# Nanobody variants against an NAD-dependent epimerase/dehydratase domain-containing protein

Target sequence: MRILVTGGAGFIGGHLAESFLKDGHDVTVLDNFEPFYAEGIKRHTLDVHREVAEGRAVDYQFVEGDVRDPETVREPVADADVVVHQAAQAGVR

Starting nanobody, numbered sequentially along the chain: QVQLQESGGGLVQAGGSLRLSCAASGSISDADAMGWYRQAPGKQREFVAISLKQRNSYAGSVKGRFTISRDNAKNTVYLQMNSLEPEDTAVYYCNVNKGLREYWGQGTQVTVSA

Co-folded model of the target and the binder:
Amino acid sequence: MRILVTGGAGFIGGHLAESFLKDGHDVTVLDNFEPFYAEGIKRHTLDVHREVAEGRAVDYQFVEGDVRDPETVREPVADADVVVHQAAQAGVR
Amino acid sequence: QVQLQESGGGLVQAGGSLRLSCAASGSISDADAMGWYRQAPGKQREFVAISLKQRNSYAGSVKGRFTISRDNAKNTVYLQMNSLEPEDTAVYYCNVNKGLREYWGQGTQVTVSA
């Protein structure tokens, strides 16, 4: 199935997305790279996802954007079978 | 608006078992993701298990020992925890995702003694 993971480049979301790919699901990650000082770590996380997806022959897509923007989320949400929305405690701001 | 109430936590010896329950106050559909997360003292919250349209996913550290199940008619998700280890000690949180809306329970303490 296709799973949308919002915040999927983050700590919790990244582990979720990796697990879903390893289980043979297609995954879309939506993330805005905030905070900016974590962008390098987040890009590494996306690279890990791409490697797992290639090894499992599943589809991986990344959407850069803000989950609060309706134009950003419309198509990813409509295409997903399940949405996993990650609002970690660190996302209080 | 969905409210979540966890139950079933407690103190157990290593090697033992516990079953957690999470009751939701609103309707739960197959499209809703229901799962369990945990947070040990001084650590970040981590993924444990999630139920996705009758398909389940597990963190590597619990795979084979923990089983998630759900009963949509009762709006309830369960976590069967077997072969418990002291490292499983944490507050366990239930989570439900209804699209871009997320809901969290208050948590239930699980303590595994050596």
């Amino acid at each position: 199935m296709r799973i949308l993971v919002t915040g999927g480049a983050g700590f919790i979301g990244g582990h979720l997305a990796e697990s879903f790919l390893k289980d043979g699901h297609d995954v879309t990650v939506l993330d805005n790279f905030e905070p900016f000082y974590a962008e390098g770590i987040k890009r590494h996380t996306l690279d890990v996802h791409r490697e797992v997806a290639e090894g499992r022959a599943v589809d991986y897509q990344f959407v850069e954007g803000d989950v609060r923007d309706p134009e950003t989320v419309r198509e990813p949400v409509a295409d997903a079978d399940v949405v996993v929305h990650q609002a970690a405690q660190a996302g209080v701001r | 608006q969905v409210q979540l109430q966890e139950s079933g936590g407690g103190l157990v010896q290593a090697g033992g078992s516990l079953r957690l329950s999470c009751a939701a106050s609103g309707s739960i559909s197959d499209a809703d993701a229901m799962g369990w997360y945990r947070q040990a003292p001084g650590k970040q919250r981590e993924f444990v298990a999630i139920s996705l349209k009758q398909r389940n996913s597990y963190a590597g550290s619990v795979k084979g020992r923990f089983t998630i199940s759900r009963d949509n008619a009762k709006n309830t998700v369960y976590l069967q925890m077997n072969s418990l280890e002291p490292e499983d000690t944490a507050v366990y949180y239930c989570n439900v995702n209804k699209g871009l809306r997320e809901y969290w329970g208050q948590g239930t303490q699980v303590t595994v003694s050596a």

All structures and changes in binding came from a model's predictions of each interface, not from measurements.

## Tryptophan in place of Lys53, glutamine in place of Arg55, methionine in place of Ser57

In the binder's CDR2, Lys53 lay against the target's Val82 and Arg55 against its Met1 and His25. Ser57 touched the target's Phe20 and hydrogen-bonded to its Asp23. Predicted affinity was much lower than for the starting design. No reliable binding pose emerged, leaving the cause open.

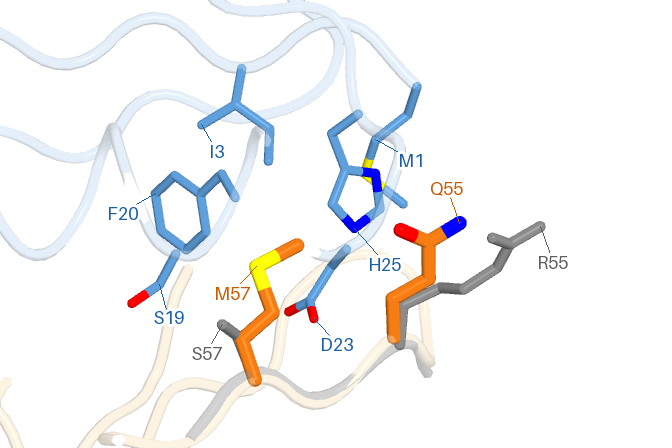
Met57 and Gln55 are overlaid on the earlier pose near target Met1, Phe20, Asp23 and His25, with old side chains gray, new ones orange and target residues blue. Dashes in these pictures mark polar contacts in a single prediction; only those that persist from model to model count as bonds in the text.

## Tyrosine in place of Arg55, glutamate in place of Arg101, glutamine in place of Glu102

Arg55 touched the target's Met1 and His25. In CDR3, Arg101 had no stable contact and Glu102 rested on the target's His85. This candidate had higher predicted affinity and became the running best.

Tyr55 kept arginine's partners, and Glu101 grazed His85. Gln102 hydrogen-bonded to the His85 backbone and reached the target's Gln89, while Lys53 gained a bond to the target's Asp81 backbone. Glutamine can donate hydrogen bonds where glutamate cannot, which may have helped, though no change was isolated.

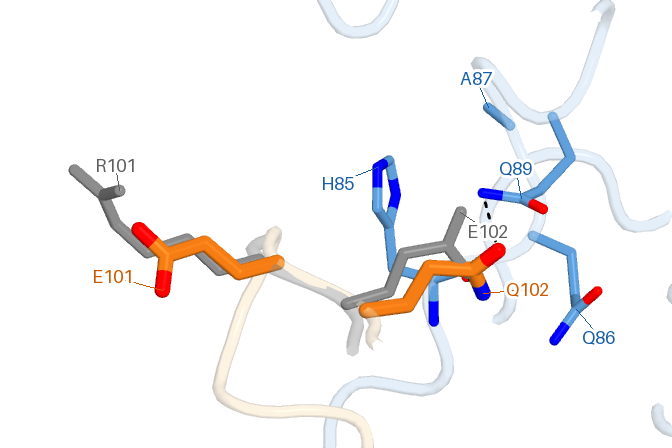
Gln102 and Glu101 are shown with target His85, Gln86, Ala87 and Gln89.

## Isoleucine in place of Leu52, glycine in place of Asn95, methionine in place of Gly99

Leu52 in CDR2 sat against the target's Met1 and Phe20. In CDR3, Asn95 brushed the target's Gln86, and Gly99 its Val83 and His85. Predicted affinity came out lower than for the running best.

Ile52 traded Met1 for the target's Val82, Gly95 had no stable contact, and Met99 touched only lightly. Lys53 lost its contacts, so altered CDR2 packing may have contributed.

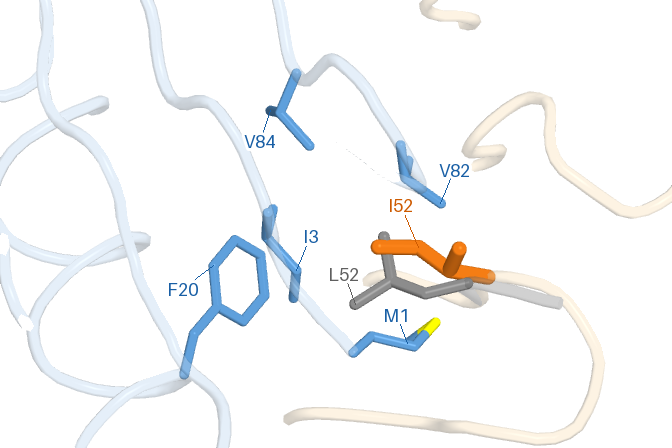
Ile52 is shown with target Met1, Ile3, Phe20, Val82 and Val84.

## Isoleucine in place of Lys53

Lys53 lay on the target's Val82 and hydrogen-bonded to its Asp81 backbone. The change lowered predicted affinity. Ile53 only grazed the target's Met1, and the binder's Tyr58 lost a backbone bond to the target's Ser19. A short, nonpolar side chain probably could not replace lysine's reach and polar tip.

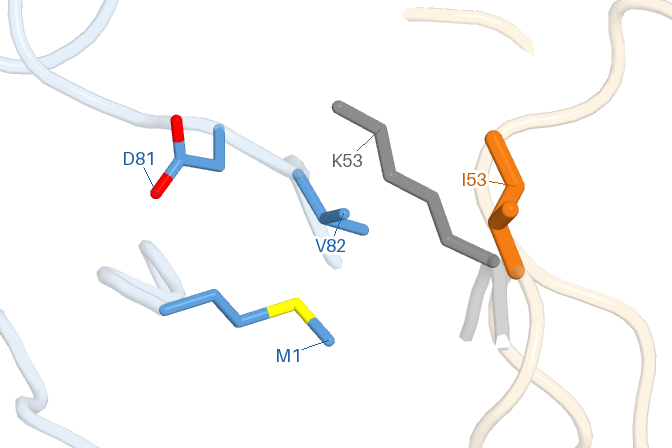
Ile53 is shown with target Met1, Asp81 and Val82.

## Tryptophan in place of Tyr55, aspartate in place of Ser57, asparagine in place of Tyr58

Tyr55 touched the target's Met1 and His25. Ser57 contacted its Phe20 and hydrogen-bonded to its Ser19 and Asp23, and the Tyr58 backbone also bonded to Ser19. Predicted affinity was far lower.

Trp55 shifted to Phe20 and Asp23, Asp57 kept only the Ser19 bond, and Asn58 lost contact. Placing an acid near Asp23 may have caused repulsion.

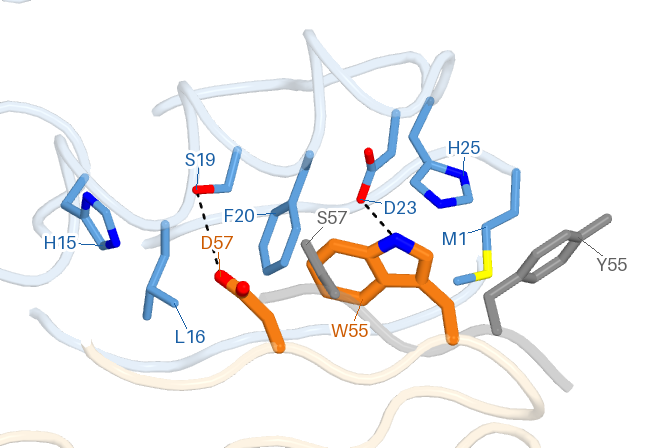
Trp55 and Asp57 are shown with target Met1, Ser19, Phe20, Asp23 and His25.

## Asparagine in place of Ala59, histidine in place of Asn95, threonine in place of Gly99

Ala59 in CDR2 had no stable contact. Asn95 grazed the target's Gln86, and Gly99 its Val83 and His85. With higher predicted affinity, this candidate took over as the running best.

The new residues made only light contacts: Asn59 with the target's His15, His95 with His85 and Gln86, and Thr99 with Val77, Val83 and His85. The benefit may have been indirect, since Leu52 now reached the target's Ile3 and Val84, and framework Phe47 its His15.

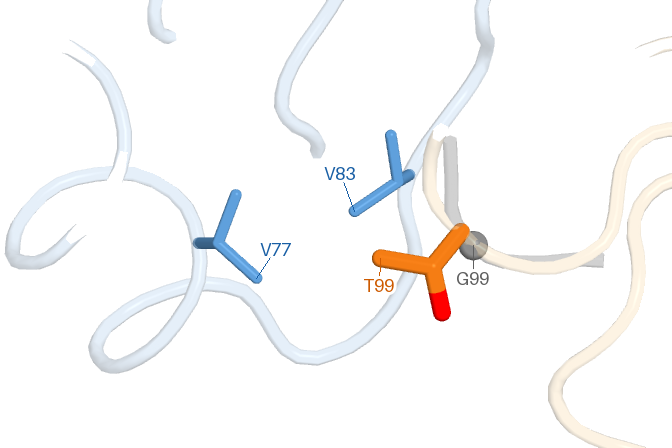
Thr99 is shown with target Val77 and Val83.

## Leucine in place of Ser57, tryptophan in place of Thr99, threonine in place of Gln102

Ser57 touched the target's Phe20, and Thr99 skimmed its Val77, Val83 and His85. Gln102 lay on His85 and bonded to the target's Ala87 backbone. Predicted affinity fell far below the running best.

Leu57 touched the target's Ser19 and Phe20, and Trp99 spread from its Ala80 to Val83. However, Thr102 lost the backbone bond, and Ile50 left Phe20 and Val84. The added bulk may have displaced more useful packing.

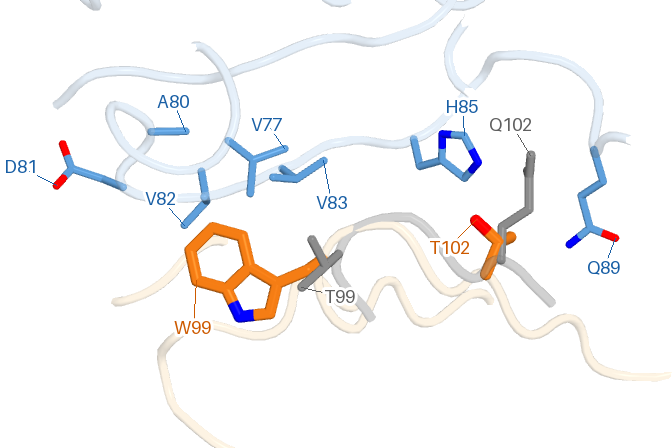
Trp99 and Thr102 are shown with target Ala80, Asp81, Val82, Val83, His85 and Gln89.

## Valine in place of Leu52, arginine in place of Asn97, aspartate in place of Thr99

Leu52 nestled among the target's Ile3, Phe20, Val82 and Val84. Asn97 in CDR3 hydrogen-bonded to the backbone of the target's Val83 and His85, which Thr99 brushed. The candidate's predicted affinity was much lower, and it had no dependable pose. Valine may have underfilled the hydrophobic patch, or arginine may have been too long for the backbone bonds.

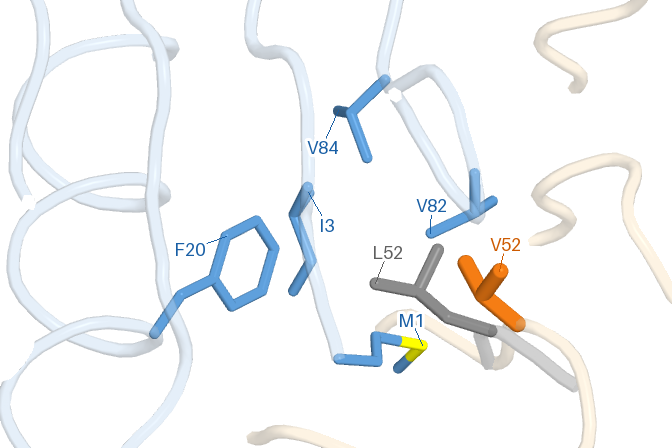
Val52 is overlaid on the earlier pose near target Ile3, Phe20, Val82 and Val84.

## Arginine in place of Ile50, phenylalanine in place of Tyr55, lysine in place of Asn97

Ile50 in CDR2 contacted the target's Leu16, Phe20 and Val84. Tyr55 now covered its Met1, Ile3, Phe20 and His25 and bonded to its Asp23, while Asn97 held the target's strand backbone. Predicted affinity was again far lower. The model could not place the binder with confidence; putting a charge among nonpolar residues at position 50 was one plausible cause.

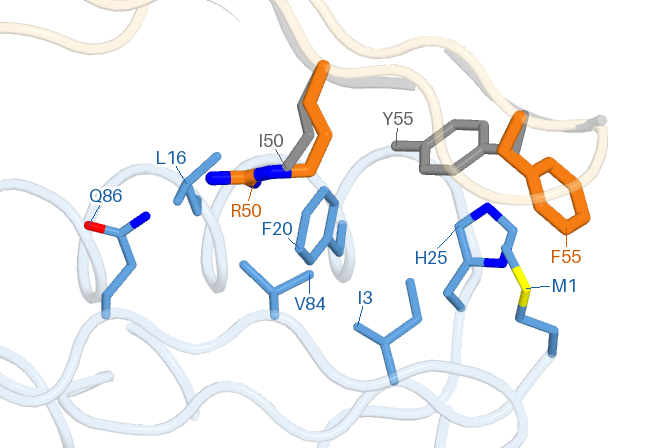
Arg50 and Phe55 are overlaid on the earlier pose near target Met1, Leu16, Phe20, His25 and Val84.

## Methionine in place of Tyr55

Tyr55 combined broad packing around the target's Phe20 with a hydrogen bond to its Asp23. This change alone made predicted affinity much lower.

Met55 still touched the target's Met1, Phe20 and His25 but lost Ile3 and Asp23. Ser57 regained a bond to Asp23, evidently without compensating. The site probably suited tyrosine's combination of a flat ring and a hydroxyl.

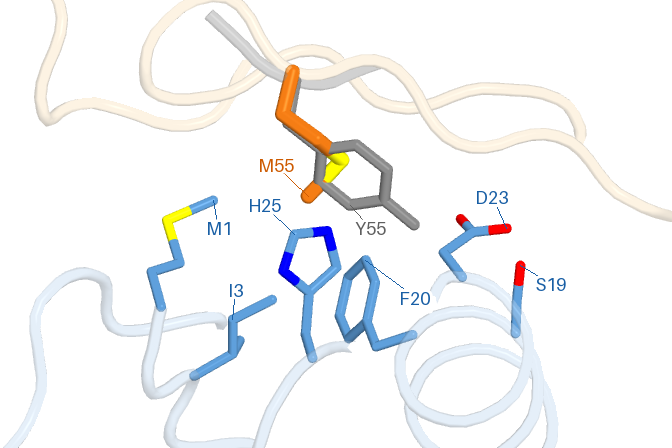
Met55 is shown with target Met1, Ile3, Phe20, Asp23 and His25.

## Arginine in place of Lys53, methionine in place of Thr99, asparagine in place of Leu100

Lys53 bonded to the target's Asp81 backbone, and Thr99 grazed its Val77, Val83 and His85. Leu100 in CDR3 rested on the target's Val73, Val77 and His85, with a backbone bond to His85. Much lower predicted affinity followed.

The binder adopted a different pose in which none of the new residues kept a stable contact. Losing leucine's nonpolar packing may have contributed.

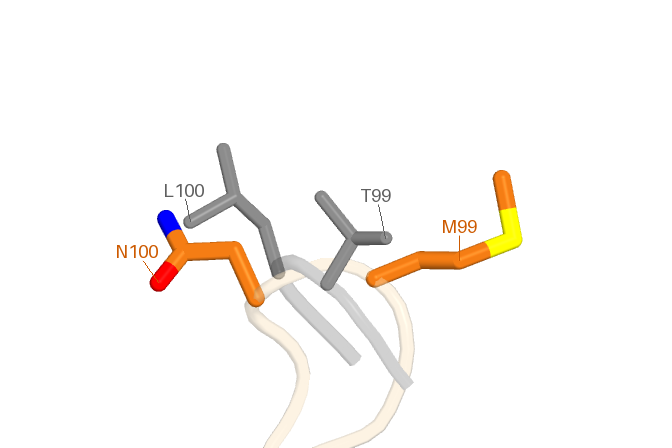
Asn100 and Met99 are shown with the old binder overlaid on the new pose and no target residue close enough to draw.

## Threonine in place of Ile50, lysine in place of Tyr55, phenylalanine in place of Leu100

Ile50 and Tyr55 both contacted the target's Phe20, while Leu100 touched its Val73, Val77 and His85. Predicted affinity dropped to a far lower level.

The binder moved, bringing Thr50 to the target's Gly40 and Lys55 into a salt bridge with its Glu51, while Phe100 had no stable partner. That charge pair apparently could not replace the original hydrophobic packing.

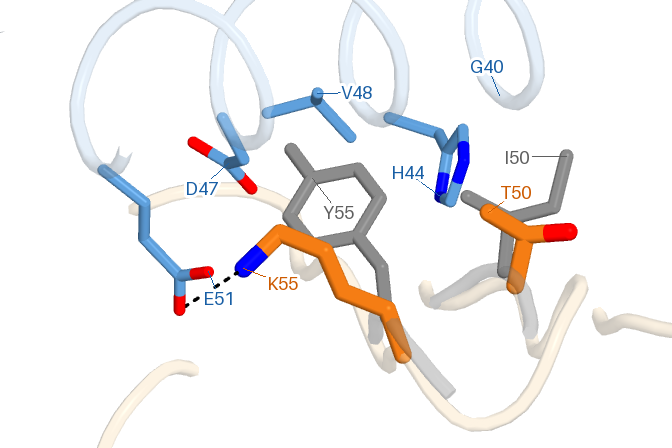
Lys55 and Thr50 are shown near target Gly40, His44, Asp47, Val48 and Glu51, with the old binder overlaid on the new pose.

## Valine in place of Met34

Met34 in CDR1 had no stable target contact. Predicted affinity was higher, making this candidate the running best.

Val34 made no stable contact either, but nearby Asp32 now lay against the target's Val82 and Val83 and hydrogen-bonded to the Val83 backbone. The smaller, branched side chain may have repositioned CDR1.

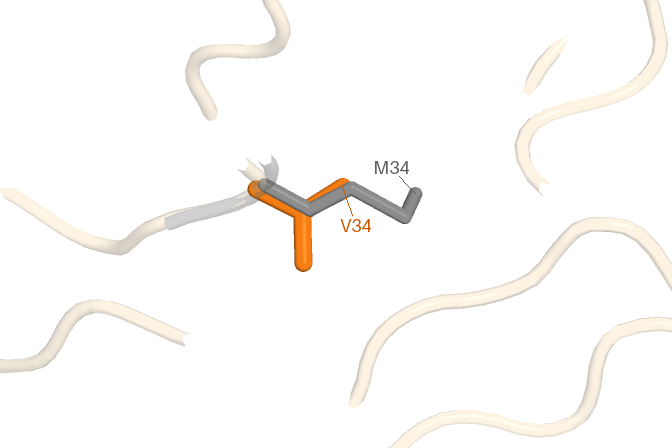
Val34 is shown with no target residue close enough to draw.

## Leucine in place of Tyr55, histidine in place of Asn97, glutamine in place of Glu101

Tyr55 bonded to the target's Asp23, Asn97 bonded to its Val83 and His85 backbone, and Glu101 brushed His85. Against the new running best, predicted affinity was much lower. No trustworthy pose was found, though leucine's lack of a ring and hydroxyl echoed the result with methionine.

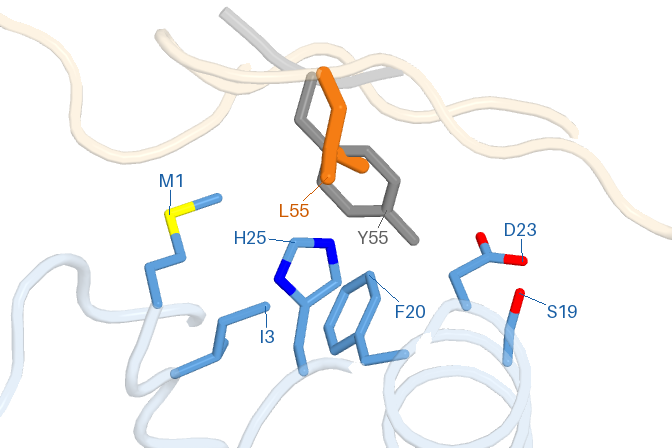
Leu55 is overlaid on the earlier pose near target Met1, Phe20, Asp23 and His25.

## Asparagine in place of Thr99, threonine in place of Leu100, glutamate in place of Gln102

All three old residues touched the target's His85. Leu100 also contacted its Val73, and Gln102 bonded to His85 and the Ala87 backbone. This candidate had far lower predicted affinity and an uncertain pose. Reduced nonpolar surface or the loss of glutamine's hydrogen-bond donor could have been responsible.

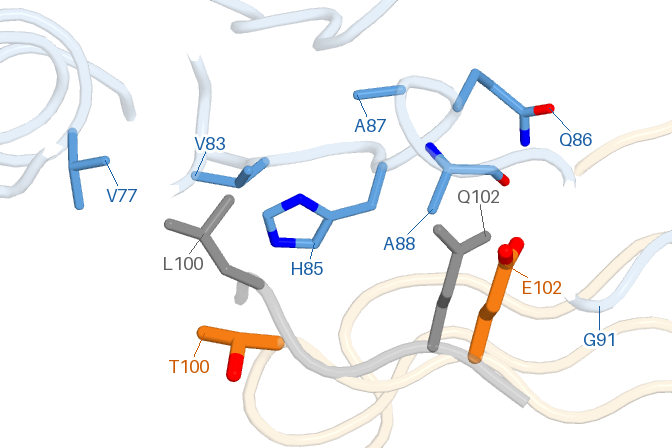
Thr100 and Glu102 are shown with target Val77, Val83, His85, Gln86 and Ala87.

## Threonine in place of Asn59, tryptophan in place of Thr99, glutamine in place of Leu100

Asn59 grazed the target's His15, Thr99 skimmed its Val77, Val83 and His85, and Leu100 lay on its Val73 and His85. Predicted affinity was much lower.

Thr59 lost contact, Trp99 and Gln100 reached only His85, and Asp32 left the target's strand. The CDR3 changes may have disturbed both loops.

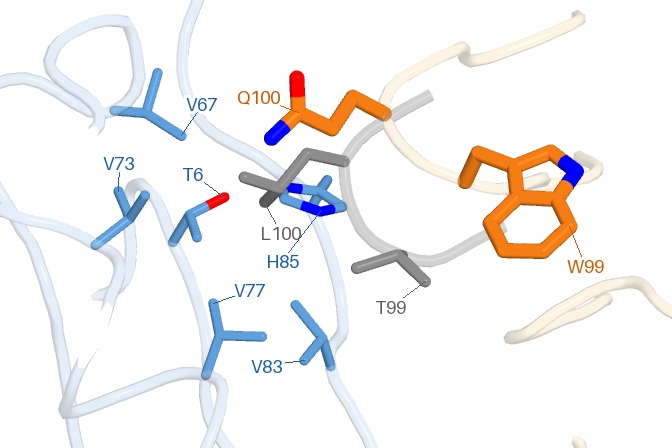
Gln100 and Trp99 are shown with target Val73, Val77, Val83 and His85.

## What the predictions favored

The overall best was the Val34 candidate, which also carried Tyr55, Asn59, His95, Thr99, Glu101 and Gln102. Its modelled interface was confident, and its predicted affinity was much higher than the starting design's.

Best sequence: QVQLQESGGGLVQAGGSLRLSCAASGSISDADAVGWYRQAPGKQREFVAISLKQYNSYNGSVKGRFTISRDNAKNTVYLQMNSLEPEDTAVYYCHVNKTLEQYWGQGTQVTVSA

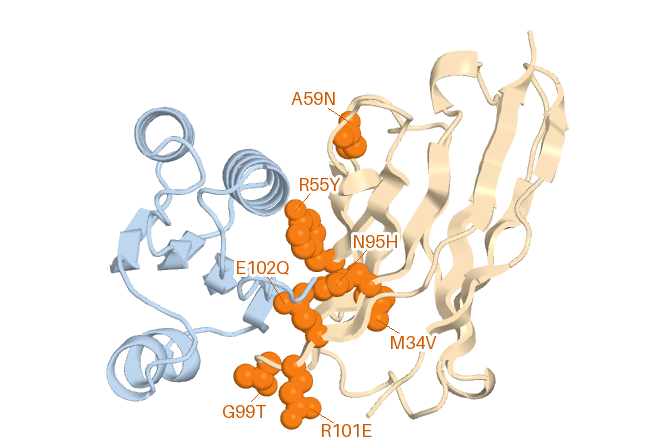
The whole complex is shown with the target pale blue, the binder pale orange and side chains that differ from the start as orange spheres.

The predictions favored aliphatic side chains at binder positions 50 and 52, covering the target's Phe20, Val84 and their nonpolar neighbors, and leucine at 100 against its Val73 and His85. They favored tyrosine at 55 for packing and bonding to the target's Asp23, small polar Ser57 beside its Ser19, and lysine over isoleucine at 53.

Along the target's stretch from Val83 to Ala87, Asp32, Asn97 and Gln102 supplied hydrogen bonds to the backbone, with Val34 apparently helping indirectly. Framework Tyr37, Gln44, Arg45 and Phe47 covered the target's helix from Phe11 to Ser19 and were never varied.

The clearest change to avoid was methionine in place of Tyr55. Polar residues at 50 or 100, larger ones at 57 or 97, and tryptophan at 99 also accompanied much lower predicted affinity, though always alongside other changes.